# Minibinder mutants against a DUF4442 domain-containing protein

The target is a DUF4442 domain-containing protein from a Gemmatimonadota bacterium.

Target sequence: MIPYTGTIRPLVLDWTAGSARVALADRRRVRNHLRSIHAVALTNLGEFASGLALVGGLGPGTQSIVTRLETRYHHKARGRLVAAGSAPVDPVDEECERLARAVIHDEEGRLVAEVVATWRLRPRPEAPA

Starting binder: LKAEIARLERELTAAVDKYMHYALNGFPSKGSIADGERLAPLILALIKRLKVLREQLRKAEAQ

Folding the sequences together gives this model.
């Protein structure tokens, strides 16, 4: 995996409970293998944005582990990308699974990819009130 | 203005990387939970400050 190693800077634009927006600049074009941002980078961006949305709503203390990632690719990624992550923020009373989602658009507003992450959640037994 | 924005963007990226490292590992210890509790408000403050600075830059460049 090469497109964003060491030089790609994902940048959080917004973060609230259940929502996040994350930008990925196309500063370093993928000239090694492809002329657009690599499919793996899109999945990682979507996981990152959707995960931020979820953990921002749950806060520290809730155990959260990704158990599944699914990505649908719609268009080649070029230029600056923005991932909009979202997740339900209901309290976690017992172990459960929850879906977090991200949609990724390019600077022309094209839908580039959609990412769905399945999270296993467990409450901390002694989380403060 | 552009230099300050870049500096704050680097600080934000570092703070979020650390927070997400803990979150993706499930906040495995009381120490990681405490770190997350310190980082979250810092991240939110940096996001808010950057929004203000970016709007100032936009107004300056819009004539």
């Amino acid at each position: 995996m090469i497109p964003y190693t060491g030089t790609i800077r994902p940048l959080v634009l917004d973060w609230t409970a259940g929502s996040a927006r994350v930008a990925l600049a196309d500063r370093r074009r993928v000239r090694n293998h492809l002329r657009s941002i690599h499919a793996v980078a899109l999945t990682n961006l979507g996981e990152f944005a959707s995960g931020l949305a979820l953990v921002g709503g749950l806060g520290p203390g809730t155990q959260s582990i990704v158990t599944r990632l699914e990505t649908r690719y719609h268009h080649k990624a070029r230029g600056r990308l923005v991932a909009a992550g979202s997740a339900p923020v209901d309290p976690v009373d017992e172990e459960c699974e929850r879906l977090a989602r991200a949609v990724i658009h390019d600077e022309e507003g094209r839908l580039v990819a959609e990412v769905v992450a399945t999270w296993r959640l467990r409450p901390r037994p002694e989380a403060p009130a | 203005l552009k230099a300050e924005i870049a500096r704050l963007e680097r600080e934000l990226t570092a703070a979020v990387d650390k927070y997400m490292h803990y979150a993706l590992n499930g906040f495995p210890s009381k120490g990681s939970i405490a770190d997350g509790e310190r980082l979250a408000p810092l991240i939110l403050a940096l996001i808010k400050r950057l929004k203000v600075l970016r709007e100032q830059l936009r107004k300056a460049e819009a004539q």

All structures and binding changes here are computational predictions, unconfirmed by measurement.

## L24→K / P28→S

This pair is predicted to leave the interaction with the target about the same. In binder helix 1, L24 packs against target W119, whereas lysine forms a salt bridge with target E47, perhaps an even trade. Loop position 28 makes no steady contact either way. The starting design remains the running best.

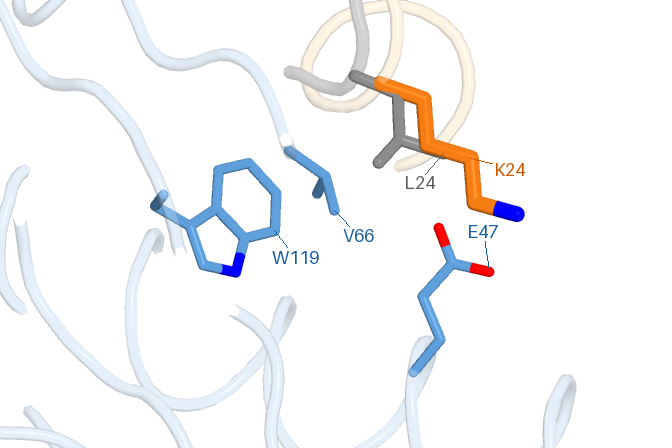
L24→K near target E47, V66 and W119, with the old side chain gray, the new one orange and target residues blue. Only one of the repeated predictions is pictured each time, with dashes for its possible hydrogen bonds; only those that persist from model to model count as bonds in the text.

## E37→G / I47→Q

Carrying these mutations, the binder is predicted to be far weaker than the running best, with no reliable pose. In helix 2, E37 originally rests on target P60, and I47 on target V12 and D14. Glycine may loosen the helix, and glutamine makes a nonpolar contact polar. Both are dropped.

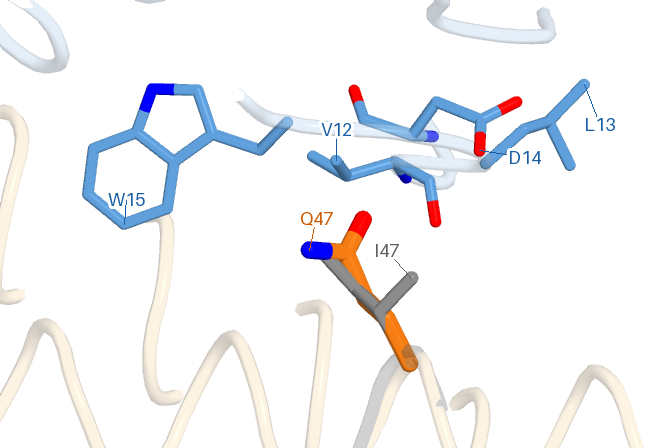
I47→Q, overlaid on the earlier design's pose, near target V12, L13, D14 and W15.

## I43→Y / L44→I

This combination badly hurts predicted binding, and the model cannot place the binder confidently. Both original helix 2 residues lie against target W15. A bulky tyrosine or a β-branched isoleucine may fit poorly around that ring. Neither is kept.

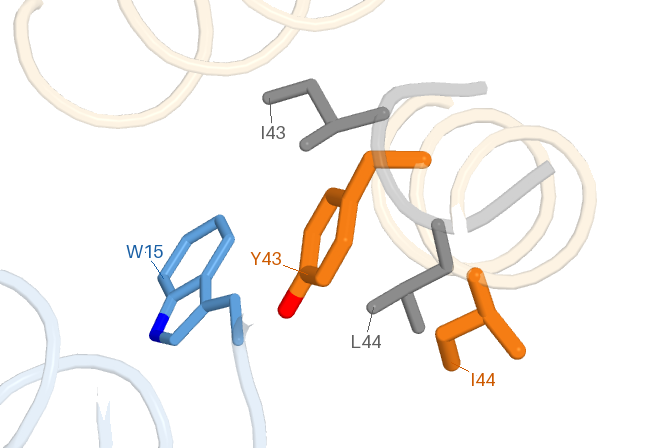
I43→Y / L44→I beside target W15.

## E9→W / L12→K / A40→V

Modelled binding deteriorates sharply versus the running best, leaving no dependable pose. Binder E9 and L12, in helix 1, originally pack against target strand residues L11 and V12 respectively, and A40 meets target W15. A charge facing valine could be costly, as could the added bulk at 9 or 40. All are discarded.

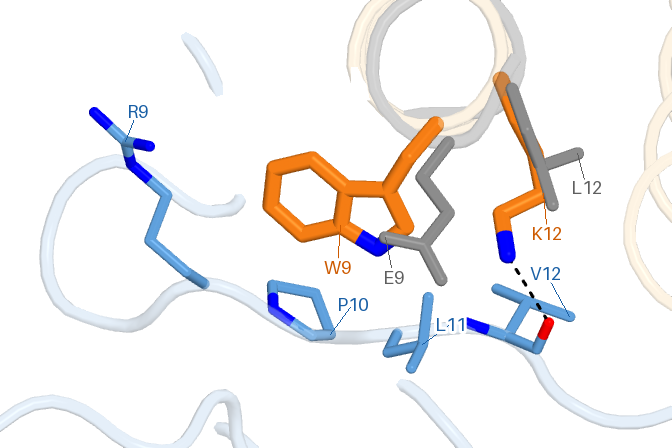
E9→W / L12→K near target R9, P10, L11 and V12.

## L24→Q / G26→H / K51→L

These mutations greatly weaken the predicted interaction, and no convincing pose emerges. They remove the binder's L24 contact with target W119 and its K51 salt bridge to target D14, while enlarging a loop glycine that skims target T62, Q63 and S64. Since position 24 tolerated lysine, the lost bridge or a crowded loop seems likelier to blame. The mutant is dropped.

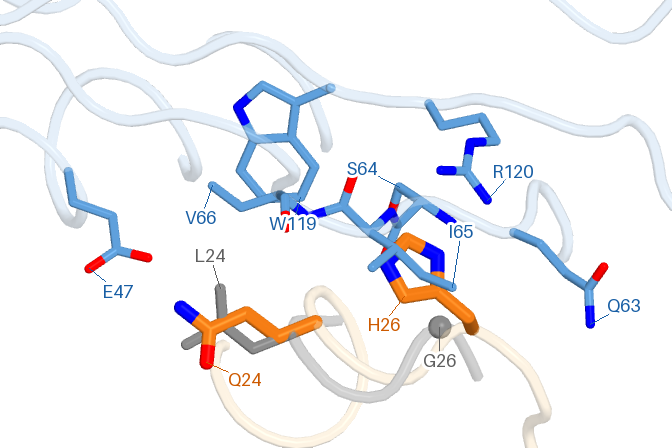
L24→Q / G26→H, overlaid on the earlier design's pose, near target E47, Q63, S64 and W119.

## P28→K / D35→E / L44→K

With this set, the binder probably binds much like the running best. K44 packs against target W15 as leucine did, plausibly through its long hydrocarbon stem. Binder K28 only grazes target Q63, position 35 stays out of steady contact, and binder Y19 loses target P60. The starting design stays.

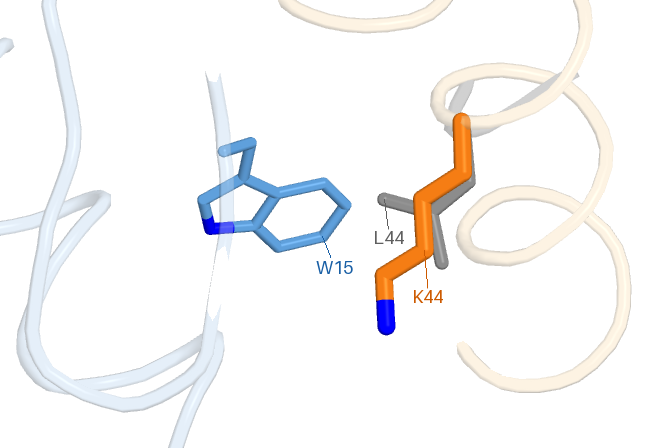
L44→K beside target W15.

## L12→N / E37→Y

This pair severely hurts computed binding and yields no trustworthy pose. Asparagine puts a short polar group where leucine covered target V12, and tyrosine adds bulk where glutamate met target P60. Both mutants that make position 12 polar fare badly, suggesting it needs a hydrophobe, though neither isolates it. The pair is discarded.

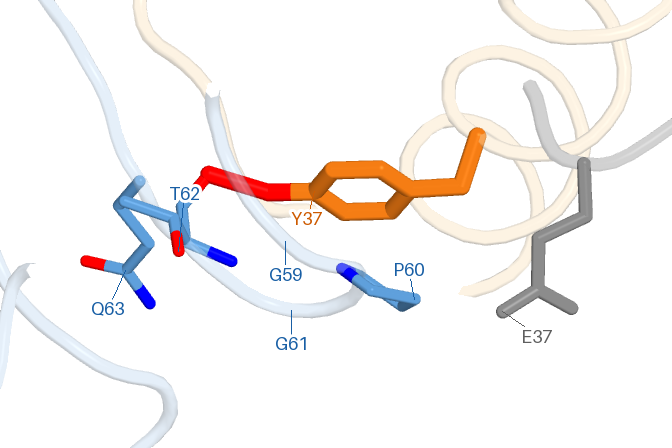
E37→Y near target G59, P60, G61, T62 and Q63.

## P41→A / L44→K

Predicted binding improves over the running best. K44 again lies against target W15, position 41 has no steady contact before or after, and binder M20 loses target F48 and G51. The contacts do not explain the gain. L44→K previously appeared in a neutral mutant, so relieving a proline's strain within helix 2 is a plausible cause. This becomes the running best.

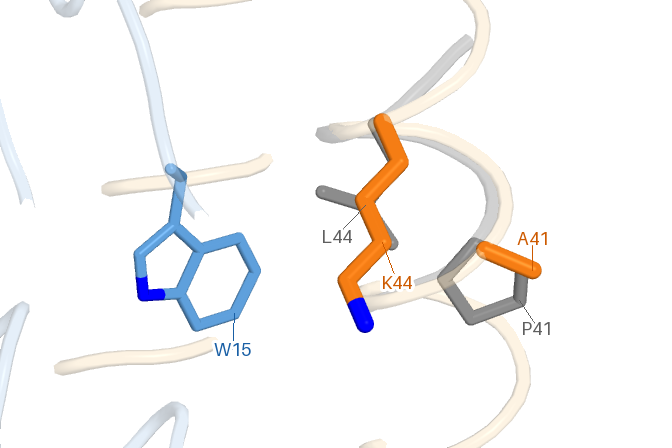
P41→A / L44→K, with target W15 drawn.

## H21→D / G36→Y / R54→Y

These mutations strengthen the predicted interaction. In helix 2, G36 hardly reaches target P60, but tyrosine packs against it, and aromatic rings suit proline's flat face. Position 21 makes no steady contact, and 54 still only brushes target L11. Binder M20 gains target V55, while Y19 and E37 stop packing on target P60, and I33 on target G61. Y36 is the likeliest contributor, and all three carry forward in the new running best.

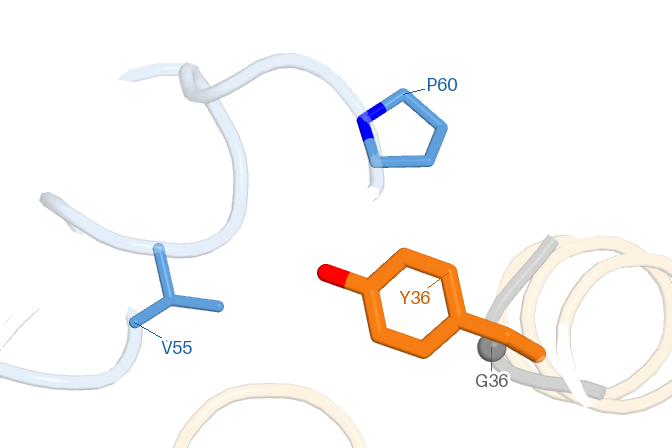
G36→Y near target V55 and P60.

## D17→A / A23→Y

Carrying this pair, the binder is probably weaker than the running best. In helix 1, tyrosine keeps A23's contact with target V55 and adds target L58, while position 17 has no steady contact. Binder I33 also packs on target P60. The added contacts do not explain the decline, though the ring may be cramped. Neither mutation is kept.

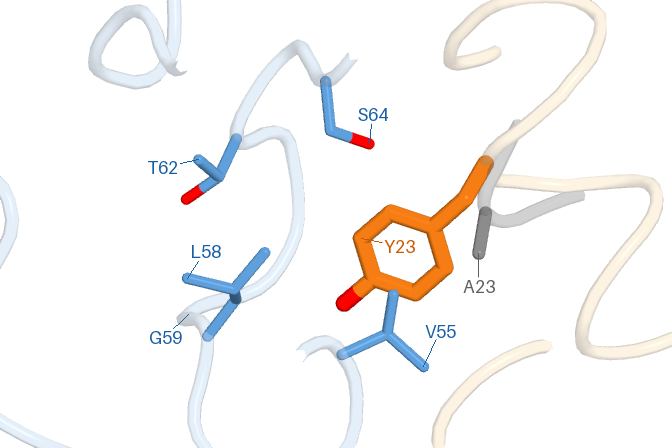
A23→Y near target V55, L58, G59, T62 and S64.

## Y19→F / N25→S

This combination hurts predicted binding. In helix 1, F19 packs against target W15 and V55 just as tyrosine does, position 25 stays out of steady contact, and binder E37 regains target P60. The tyrosine hydroxyl may matter, but the contacts offer no clear reason. The running best is unchanged.

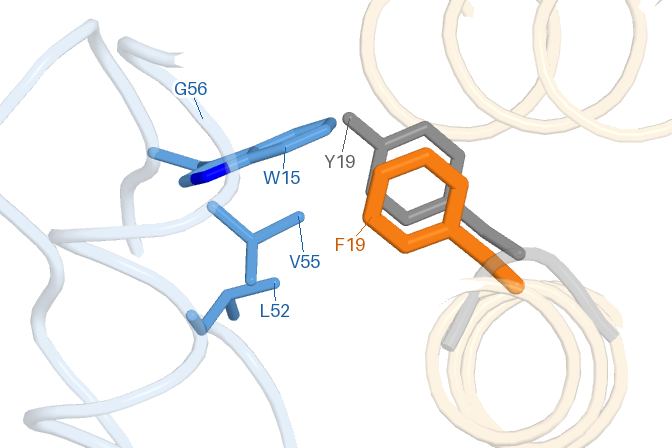
Y19→F near target W15, L52, V55 and G56.

## A40→N / K44→Q

Modelled binding declines versus the running best. N40 still packs against target W15, while Q44 trades lysine's packing for a hydrogen bond to that residue's backbone. The bond may not repay the cost of burying a polar amide at 40 against the ring. Both are dropped.

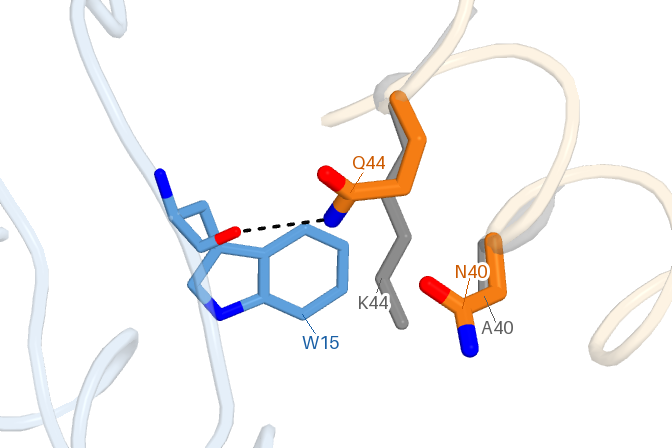
A40→N / K44→Q beside target W15.

## V16→W / I47→K

These mutations drastically weaken the predicted interaction, leaving the pose uncertain. In the running best, V16 of helix 1 sits against target V12 and F48, where tryptophan may be too large. Lysine could in principle pair with target D14, which I47 packs against, but no such benefit shows. Neither is kept.

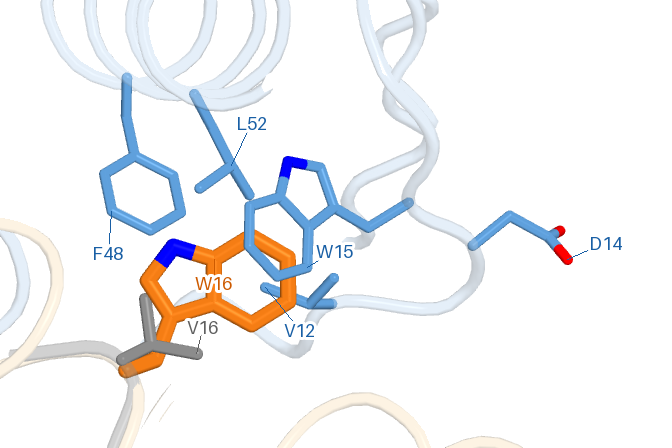
V16→W, overlaid on the earlier design's pose, near target V12, W15, F48 and L52.

## Y19→K / M20→L

With this pair, the binder is predicted to be much weaker than the running best. K19 keeps target W15 but loses V55, while L20 adds target W15 and F48 to methionine's L52 and V55. Binder V16 shifts from target F48 to W15, A23 loses target V55, and A40 loses target W15. Removing the ring or branching position 20 may unsettle the whole hydrophobic core. The mutant is discarded.

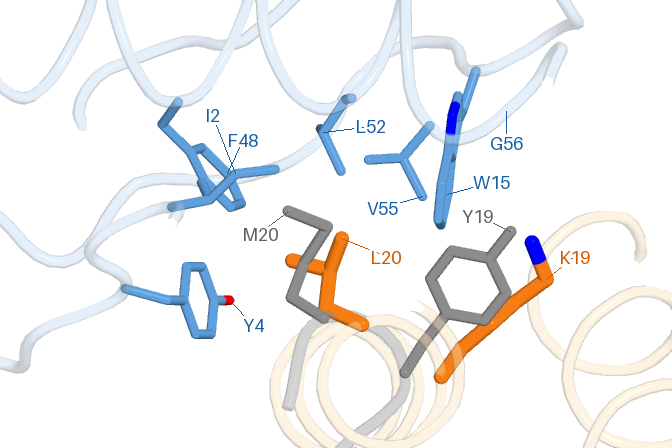
Y19→K / M20→L near target W15, F48, L52 and V55.

## Y19→F / M20→E / I47→W

This set badly hurts computed binding, with no credible pose. Glutamate puts a charge where methionine meets nonpolar target L52 and V55, and tryptophan adds bulk beside target D14. Y19→F, facing target W15 and V55, earlier came with a smaller loss, so the other mutations probably add damage. None is kept.

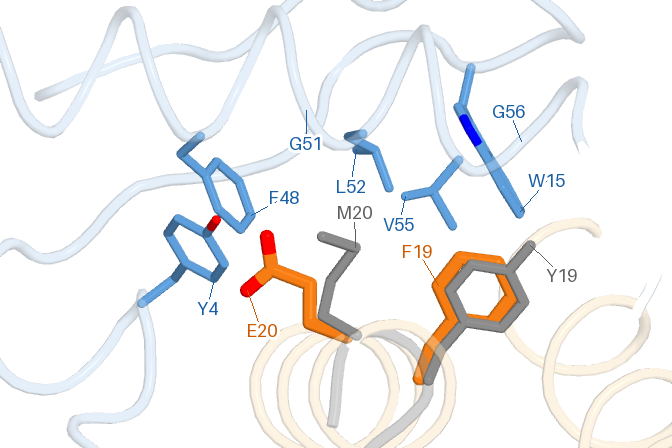
Y19→F / M20→E, overlaid on the earlier design's pose, near target W15, F48, L52 and V55.

## N25→I / E37→K / K44→S

Predicted binding holds roughly steady versus the running best. S44 only grazes target W15, K37 gives up a faint touch on target P60, and position 25 still lacks steady contact. Binder Y19 and F27 lose target V55 and G61 respectively, perhaps offset as target R124 gains F27 packing and a backbone hydrogen bond from A23. The running best stays.

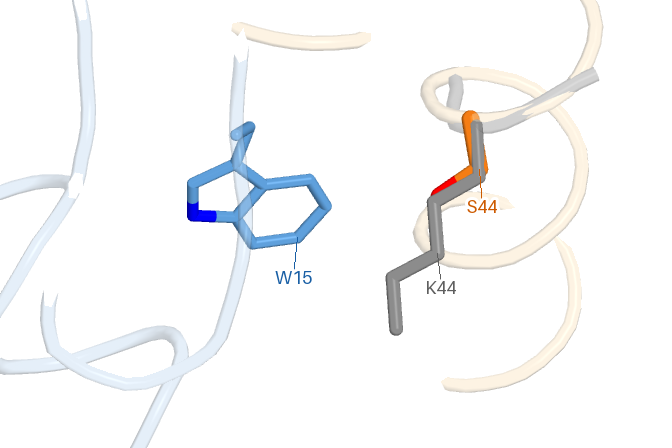
K44→S beside target W15.

## L1→M / S32→D

These mutations strengthen the predicted interaction. Neither the N-terminal residue nor position 32 in helix 2 steadily contacts the target, before or after. Binder I33 packs on target P60, while Y19 loses target V55 and F27 loses target G61. The contacts leave the gain unexplained, though aspartate near a helix's start can stabilize it. Both are kept in the new running best.

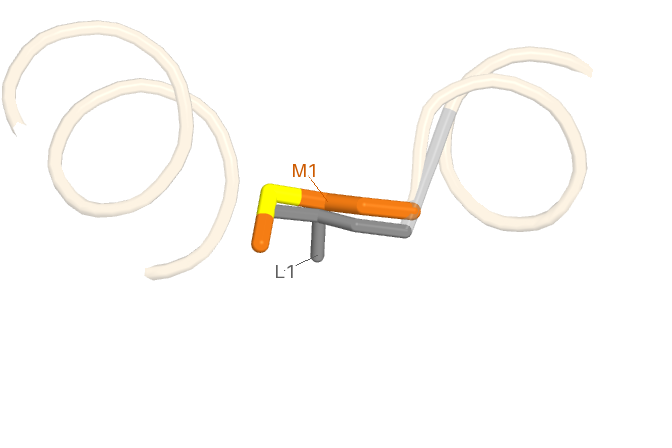
L1→M, with no target residue close enough to draw.

## The overall best design

The best design carries L1→M / H21→D / S32→D / G36→Y / P41→A / L44→K / R54→Y. It is predicted to bind far better than the starting design, with a confidently modelled interface.

Final binder: MKAEIARLERELTAAVDKYMDYALNGFPSKGDIADYERLAALIKALIKRLKVLYEQLRKAEAQ

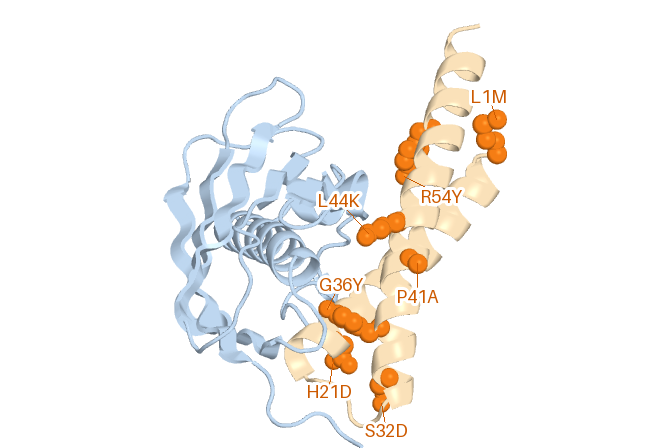
The final complex, with the target pale blue, the binder pale orange and side chains that differ from the start as orange spheres.

## What the predictions favor

Every mutant combines mutations, so preferences at single positions are inferences. On helix 1, the predictions favor hydrophobic L12, V16 and M20 against target V12, F48, L52 and V55, with a small A23 whose backbone bonds to target R124. Target W15 is enclosed by binder Y19, A40, I43 and K44. Tyrosine at 19 and alanine at 40 look preferable, while 44 accepts leucine, lysine or serine.

Target P60 suits nonpolar and aromatic partners, supplied by binder F27, I33 and Y36. Beside target D14, the predictions favor retaining isoleucine at 47 and the K51 salt bridge, and they favor a proline-free middle of helix 2. They disfavor polar or charged residues at 12, 20 and 40, large rings at 16, 23, 43 and 47, and adding contacts at the expense of the core's fit.